A minibinder against the dUTPase of Desulfotalea psychrophila

The surface covered by this binder was a patch of strands and loops, with nonpolar side chains in the middle and several acidic ones around them. It belonged to deoxyuridine 5'-triphosphate nucleotidohydrolase (dUTPase) from Desulfotalea psychrophila, and the binder was a 67-residue miniprotein. Every structure and outcome here was computed, so each verdict rested on a prediction rather than an assay.

The target sequence was: MEKKVEFLWLEGRETETLSLPAYETEGAAGMDVAACLDADCTIEPGDIVLIPTGFALAIPTGYEIQVRPRSGLAIKHGLTVVNAPGTIDADYRGEVGVGLINLGRQAVTIHHGDRIAQLVLAPVLQARWTVVTELEATERGAGGFGHTGV

The starting binder was: RDPDTEEVLVIVLDDGRLRLARLRVPRLAAGQNARFRAELDGRPVELTALRNRDRYYAIMARPIPSH

Predicted starting complex, target first:
């Protein structure tokens, strides 16, 4: 279903012209996020730049927000999120930023309001290991690693 | 002082996490980005800074091959 996430626009004239990220369709997994810039930013081939978004979040405990590339930017311009999928942890309160890398052969200019990444809210669990000496075989894994020893 | 740099709080993406660090950064025009050297937690790093309004945003620079 939906999960409440507190959203804070940081002060600045630029944030006043941006729309809240929103799901485009009822079944969408993520929301596009826009760059919040006071001037165009050019990213040369091979360069990595952290692009601000103008907002901060309070993500509920047990969740993260992943920062994923937009397919259009990646395919058409070679511009992707350098640490994809990025993670915004539940306790981070600073401005959200998107690390973009230009893997293409031409400079790419980012304008204020350009949609630069996709945000996905996802539940997270912490694993607790139970160490065993063998694993039970499954129908799908019918190879039987249970007695090979490692 | 060095008129080509300033010491400011910078939003840094370091090891996949955003944080604040006080760094001496090159003085940039709005929208300009540039590489610079800094020290984070005692380790020397090369970063790319972006100037946006009165703030700087930095991320690890992609290594430039020798030569």
């Amino acid at each position: 279903m939906e999960k409440k996430v507190e959203f804070l626009w940081l002060e600045g004239r630029e944030t006043e012209t941006l729309s809240l990220p929103a799901y485009e369709t009822e079944g969408a997994a993520g929301m596009d996020v826009a760059a919040c810039l006071d001037a165009d930013c050019t990213i040369e081939p091979g360069d990595i730049v952290l692009i601000p978004t103008g907002f901060a979040l309070a993500i509920p405990t047990g969740y993260e927000i992943q920062v994923r590339p937009r397919s259009g930017l990646a395919i058409k311009h070679g511009l992707t999120v350098v640490n994809a999928p990025g993670t915004i942890d539940a306790d981070y309160r600073g401005e959200v930023g998107v690390g973009l890398i230009n893997l293409g052969r031409q400079a790419v200019t980012i304008h204020h309001g350009d949609r630069i990444a996709q945000l996905v809210l996802a539940p997270v669990l912490q694993a607790r290991w139970t160490v065993v000496t063998e694993l039970e075989a499954t129908e799908r894994g019918a190879g039987g690693f249970g007695h090979t020893g490692v | 002082r060095d008129p080509d740099t300033e010491e400011v709080l910078v939003i840094v993406l370091d090891d996949g996490r955003l944080r604040l660090a006080r760094l001496r950064v090159p003085r940039l025009a709005a929208g300009q980005n540039a590489r610079f050297r800094a020290e984070l937690d005692g380790r020397p790093v090369e970063l790319t800074a972006l100037r946006n309004r009165d703030r700087y945003y930095a991320i690890m620079a992609r290594p430039i091959p020798s030569h």

In the starting model, binder residues L13, L18, Y57 and I59 gathered around target L50. The binder had its own L50, which lay against target C41, V49 and I51. Binder N52 hydrogen-bonded to the target backbone at C36 and D38, while binder R17, R53 and R55 paired with target D89, E14 and E95, respectively.

The first candidate, V12W/R35N/N52F, was predicted to make the binder a far looser partner. Binder V12 and R35 had only grazed the target, whereas N52, on the fourth strand, had made backbone hydrogen bonds that phenylalanine could not supply. That made N52F a plausible cause, but no reliable pose emerged and the edits were not separated.

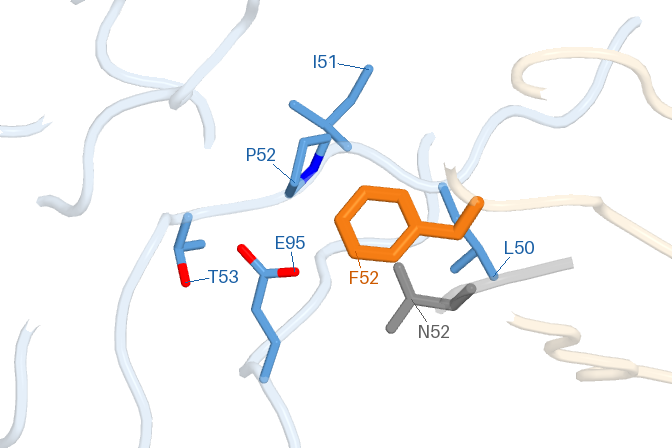
N52F is shown with the old binder laid onto the new pose, the old side chain gray, the new one orange, and target residues including L50, P52 and E95 blue. Dashes in these pictures mark polar contacts in a single prediction; only those that persist from model to model count as bonds in the text.

For L18Q/A38G/Y57H, the computed verdict was detrimental. On the binder's second strand, Q18 gave up leucine's contacts with target L50 and V96 and bonded to the backbone of target G97. On the fifth strand, H57 kept tyrosine's packing but lost its hydrogen bond to target E95. Binder position 38 made no steady contact either way, and the loss could not be assigned to one edit.

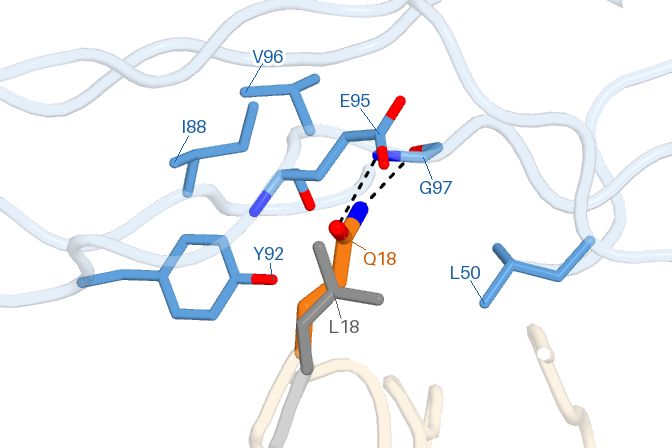
L18Q is shown with target L50, Y92, V96 and G97.

Checked in silico, N52E/A58L looked like a severe downgrade. Binder A58 had hardly met target L50, and the new complex was too uncertain to read. A negative charge at binder position 52 may have suited the backbone and acidic side chains near target D38 poorly, although A58L could also have contributed.

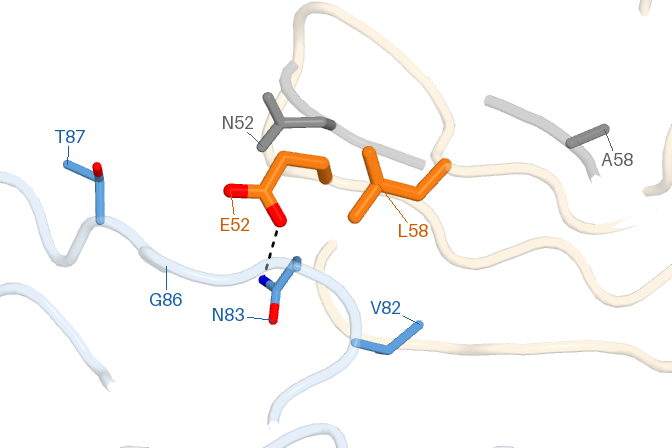
N52E/A58L is shown with target V82, N83, G86 and T87, the old binder laid onto the new pose.

Swapping in Y57T left predicted binding about as good as before. Threonine no longer reached target E95, but it still lay against target L50 and P52 and hydrogen-bonded to the backbone of that leucine. One polar contact may have stood in for the other. The starting binder remained the best design so far.

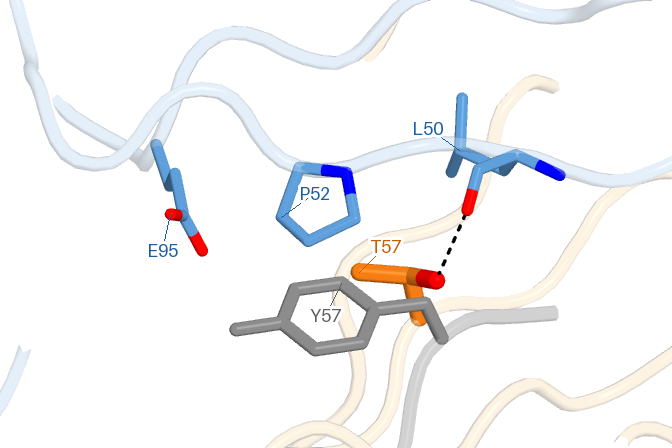
Y57T is shown with target L50, P52 and E95.

The R19F candidate brought no real gain or loss in the prediction. Arginine and phenylalanine alike only brushed target Y92 from the binder's second strand, which probably explained why so large a change in chemistry mattered so little. The edit was not kept.

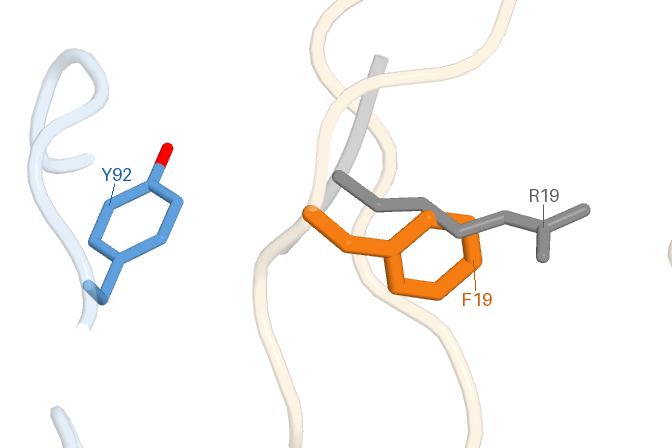
R19F is shown beside target Y92.

With L18Q/D54G built in, the target was predicted to find the binder a tighter partner. Binder Q18 traded packing against target L50 and V96 for a hydrogen bond to target Y92. In a binder loop, G54 came just within reach of target D38, where aspartate had made no steady contact. Binder R53 switched its salt bridge from target E14 to E95, and binder R35 paired with target D47. Removing a negative charge near an acidic surface, or freeing the loop, may have helped. Both edits were carried forward.

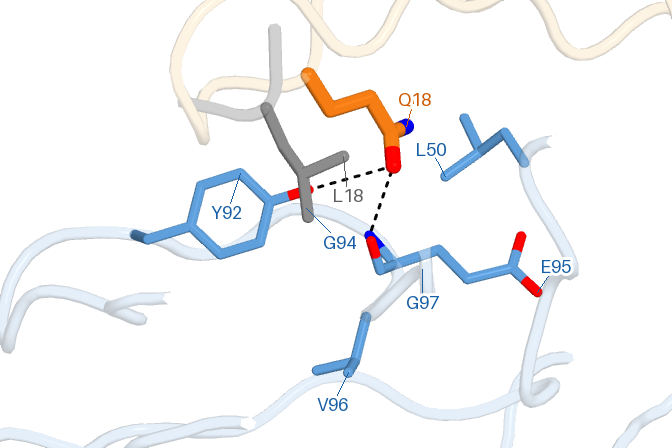
L18Q is shown with target L50, Y92, E95 and V96.

The modelled verdict on Y57S was detrimental. Like threonine earlier, serine bonded to the backbone of target L50 and let go of target E95, but it also lost target P52. Threonine's extra methyl group may have preserved useful packing, though the two were tested in different backgrounds.

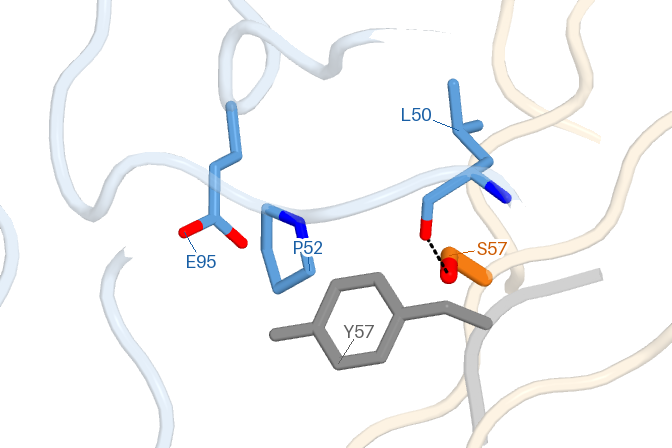
Y57S is shown with target L50, P52 and E95.

In silico, R35H/L50Y looked like a large downgrade. Binder R35 had formed a salt bridge with target D47, and binder L50 had rested on target C41 and V49. A mostly neutral histidine could have weakened the first contact and a bulky tyrosine crowded the second, but there was no dependable pose in which to check either idea.

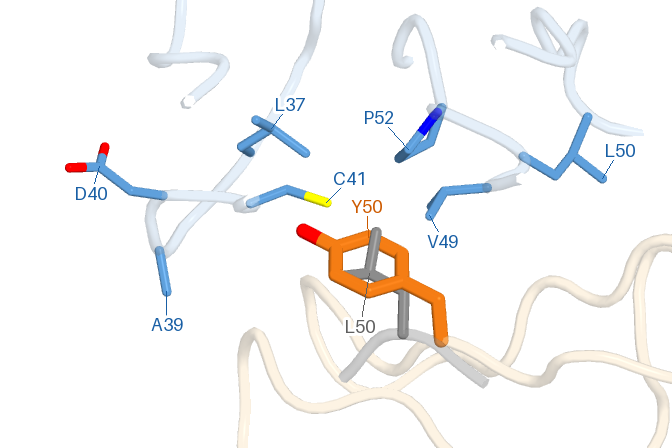
The binder edit L50Y is shown with target L37, C41, V49 and P52.

Introducing I11T/A30P/I59A made for stronger predicted binding. On the first strand, binder T11 settled against target L50, where isoleucine had lacked a steady contact in the best design so far. Binder A59 surrendered most of isoleucine's packing with target I48, V49 and L50, and loop residue P30 skimmed target D38 and A39 just as alanine had. Proline may have stiffened that loop, but the contacts did not clearly explain the gain. All three edits joined the best design so far.

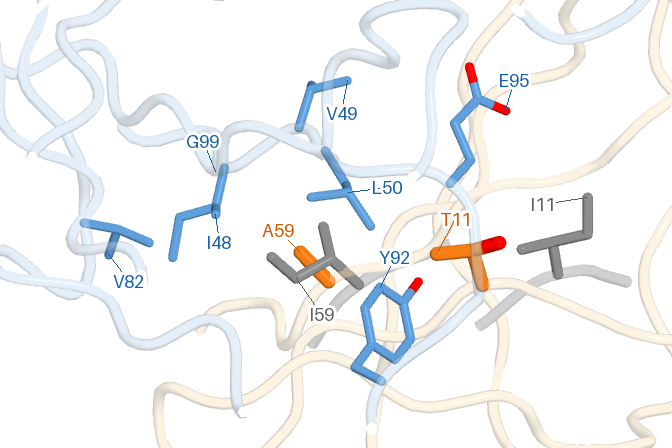
I59A and I11T are shown with target I48, V49, L50 and Y92.

Y57T, tried again on this new background, gave neither gain nor loss in the calculation. Threonine once more exchanged the bond to target E95 for one to the backbone of target L50, while staying against target P52. The repeat suggested that an aromatic ring was dispensable here, though tyrosine stayed in the design.

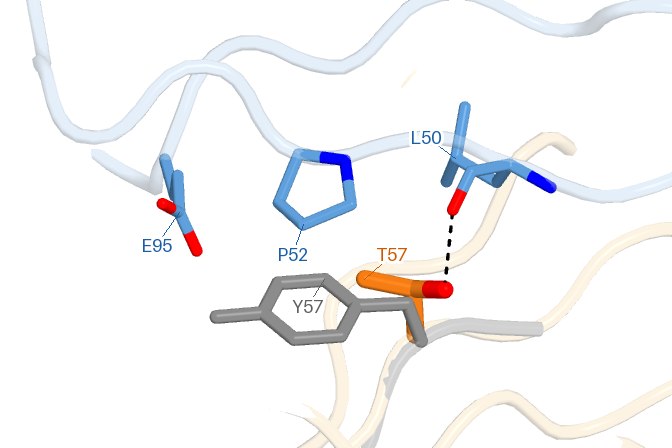
Y57T is shown among target L50, P52 and E95.

With A59V engineered in, the binder was predicted to be an essentially unchanged partner. Valine restored packing against target I48, V49 and L50, but binder T11 left target L50 and binder R17 lost its salt bridge to target D89. These shifts may have cancelled out, and alanine was retained.

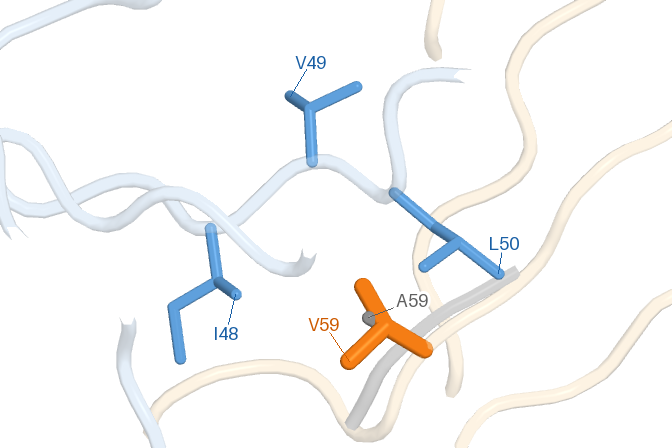
A59V is shown with target I48, V49 and L50.

For Q18L/A59S/M60I, the computed effect was inconsequential. Binder Q18, which by then bonded to the backbone of target G97, gave way to a leucine that added packing with target L50 and V96. Binder S59 bonded to the backbone of target I48, and position 60 stayed at the fringe of the interface. The new contacts yielded no net benefit, and none of the edits was kept.

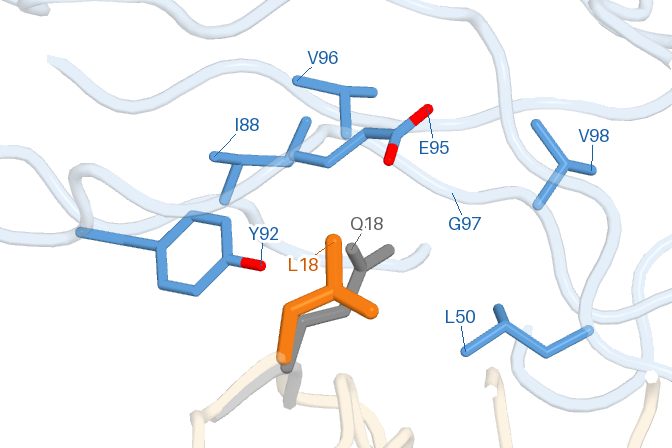
Q18L is shown with target L50, Y92, V96 and G97.

When modelled, L13T/Q18M looked like a downgrade. On the first strand, binder T13 still met target L50 but no longer reached target N83. Binder M18 spread over target I88, Y92, V96 and G97, without glutamine's backbone hydrogen bond. The shorter, more polar residue at position 13 may have been costly, but methionine could not be ruled out.

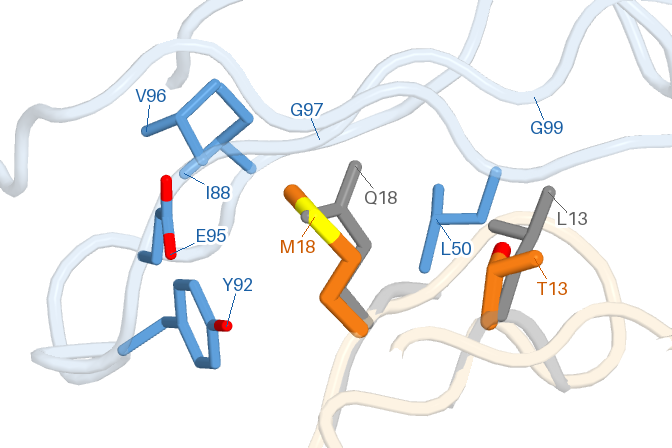
Q18M and L13T are shown with target L50, I88, Y92 and V96.

Swapping in N52R left a far weaker binder, by prediction. Arginine formed salt bridges with target E14 and E95, yet it gave up asparagine's bonds to the backbone of target C36 and D38 and its packing with target P52. Binder R17 also parted from target D89. Since this edit came alone, it tied the loss to position 52, where a compact fit seemed to matter more than complementary charge.

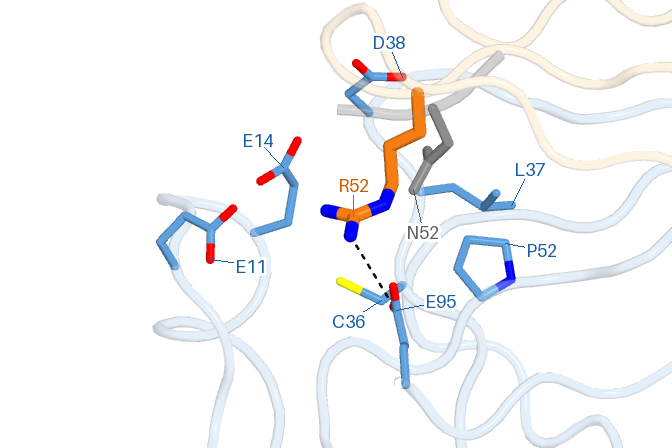
N52R is shown with target E14, C36, D38, P52 and E95.

The T11P/Q18L/Y57A candidate came out about level in the prediction and was not kept. Binder P11 made only glancing contact, and A57 held on to target L50 while losing P52 and E95. Binder L18, meanwhile, covered target L50, I88, Y92 and V96. Because serine alone at position 57 had hurt, the companion edits may have compensated for alanine here.

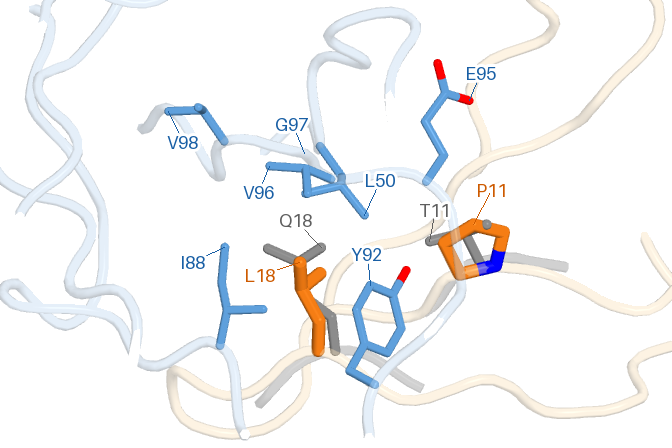
Q18L and T11P are shown with target L50, I88, Y92 and V96.

With R62Y in place, the target was expected to find the binder much the same partner. This loop arginine had scarcely reached target G46, and tyrosine lay against target I48 instead. Binder T11 and R17 lost some packing elsewhere, perhaps offsetting the new contact, and arginine was retained.

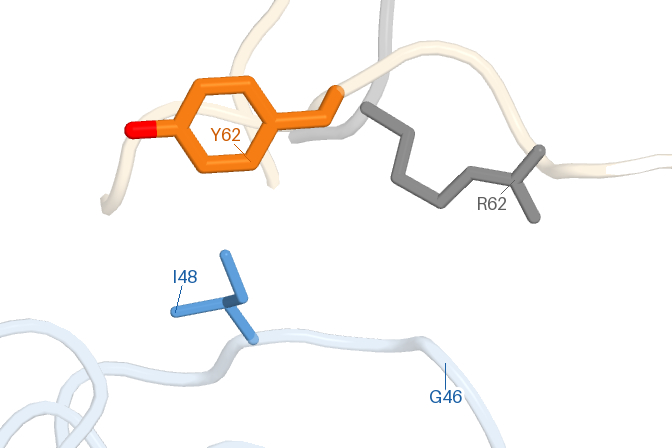
R62Y is shown with target G46 and I48.

The computed verdict on N52Y was strongly detrimental. No trustworthy pose remained, so the new contacts were unknown. Together with N52R, the result suggested that a large side chain fitted poorly where binder N52 had nestled against target L37 and P52.

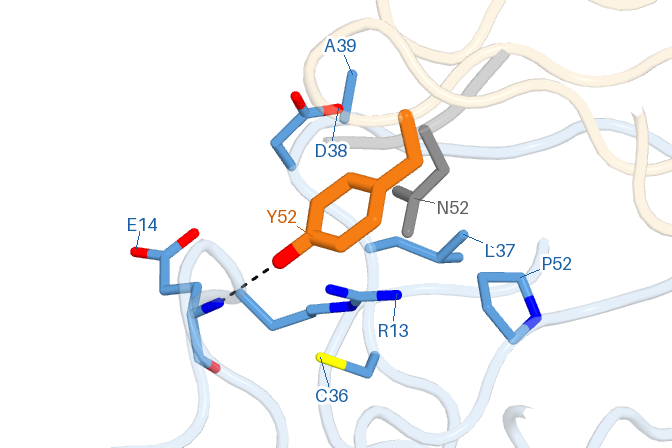
N52Y is shown with target C36, L37, D38 and P52.

Checked in silico, V12Y/R17K/Y57R looked like a major downgrade. Binder K17 kept the salt bridge to target D89 but lost arginine's contact with target T87. Binder R57 paired with target E95 while still covering target L50 and P52, and position 12 stayed marginal. Binder N52 also slipped off target P52, but these modest changes did not explain the size of the loss.

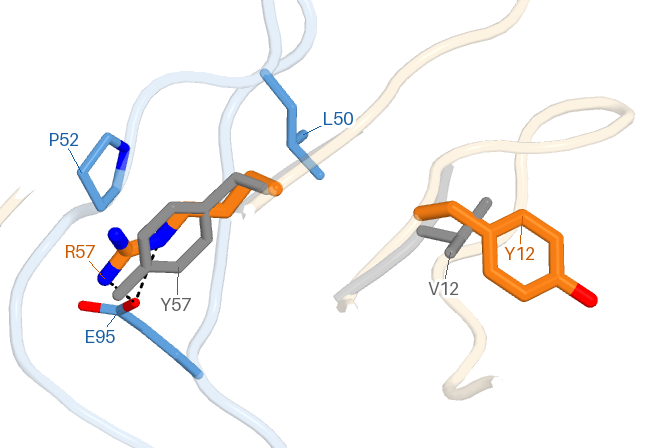
Y57R and V12Y are shown with target L50, P52 and E95.

Swapping in Q18L alone made predicted binding slightly stronger. Leucine gave up the hydrogen bond to the backbone of target G97 and lay against target L50, Y92 and V96, a largely nonpolar group that plausibly suited it better. The edit was kept. It restored the starting residue, which suggested that D54G had driven the earlier gain from L18Q/D54G, although the background had changed in between.

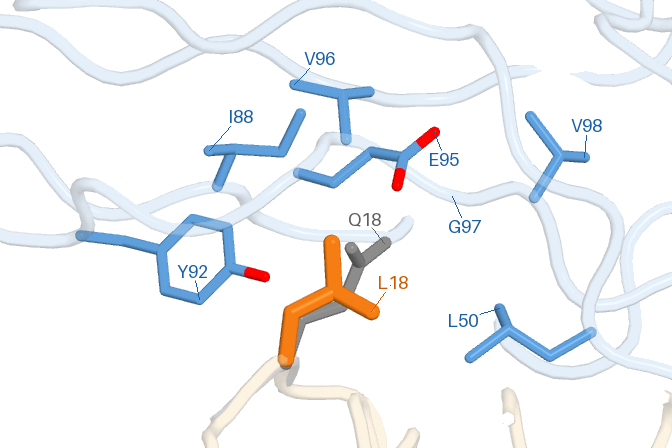
Q18L is shown among target L50, Y92, V96 and G97.

That candidate was the best design overall. It differed from the start by I11T/A30P/D54G/I59A, was predicted to be far better than the starting binder, and had a confidently modelled interface.

Its sequence was: RDPDTEEVLVTVLDDGRLRLARLRVPRLAPGQNARFRAELDGRPVELTALRNRGRYYAAMARPIPSH

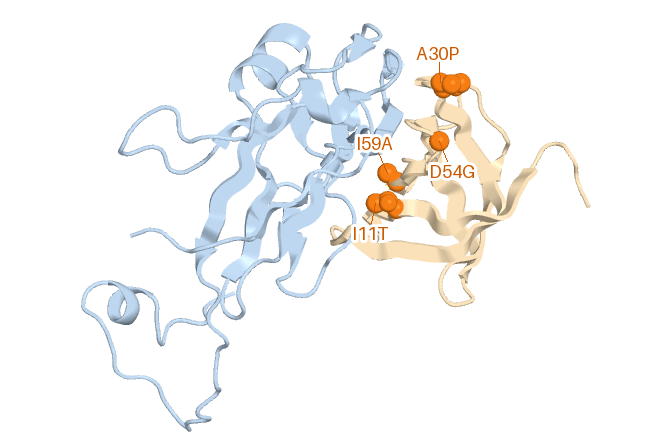
The whole final complex is shown with the target pale blue, the binder pale orange and the side chains changed by I11T/A30P/D54G/I59A as orange spheres.

Taken together, the predictions favored a nonpolar centre, with binder L13, L18 and Y57 around target L50, and binder L50 against target C41 and V49. Around that centre, binder R17, R35 and R53 offered positive charges to target D89, D47 and E95, and binder N33 bonded to the backbone of target T42. Leucine was slightly preferred to glutamine at binder position 18. Position 57 accepted tyrosine or threonine, both of which reached target P52, while serine did worse. Binder G54 and the set of T11, P30 and A59 were favored only as parts of combined edits, and extra packing from positions 59 or 62 bought nothing.

The clearest preference was for the compact, neutral asparagine at binder position 52. Every candidate that replaced it fared far worse in the predictions, including those with arginine or tyrosine alone. In the final model it still lay against target L37 and P52 but lacked its earlier backbone hydrogen bonds, so its size and fit may have counted most. The predictions favored keeping that residue and avoiding bulk there, even when a larger side chain offered new salt bridges.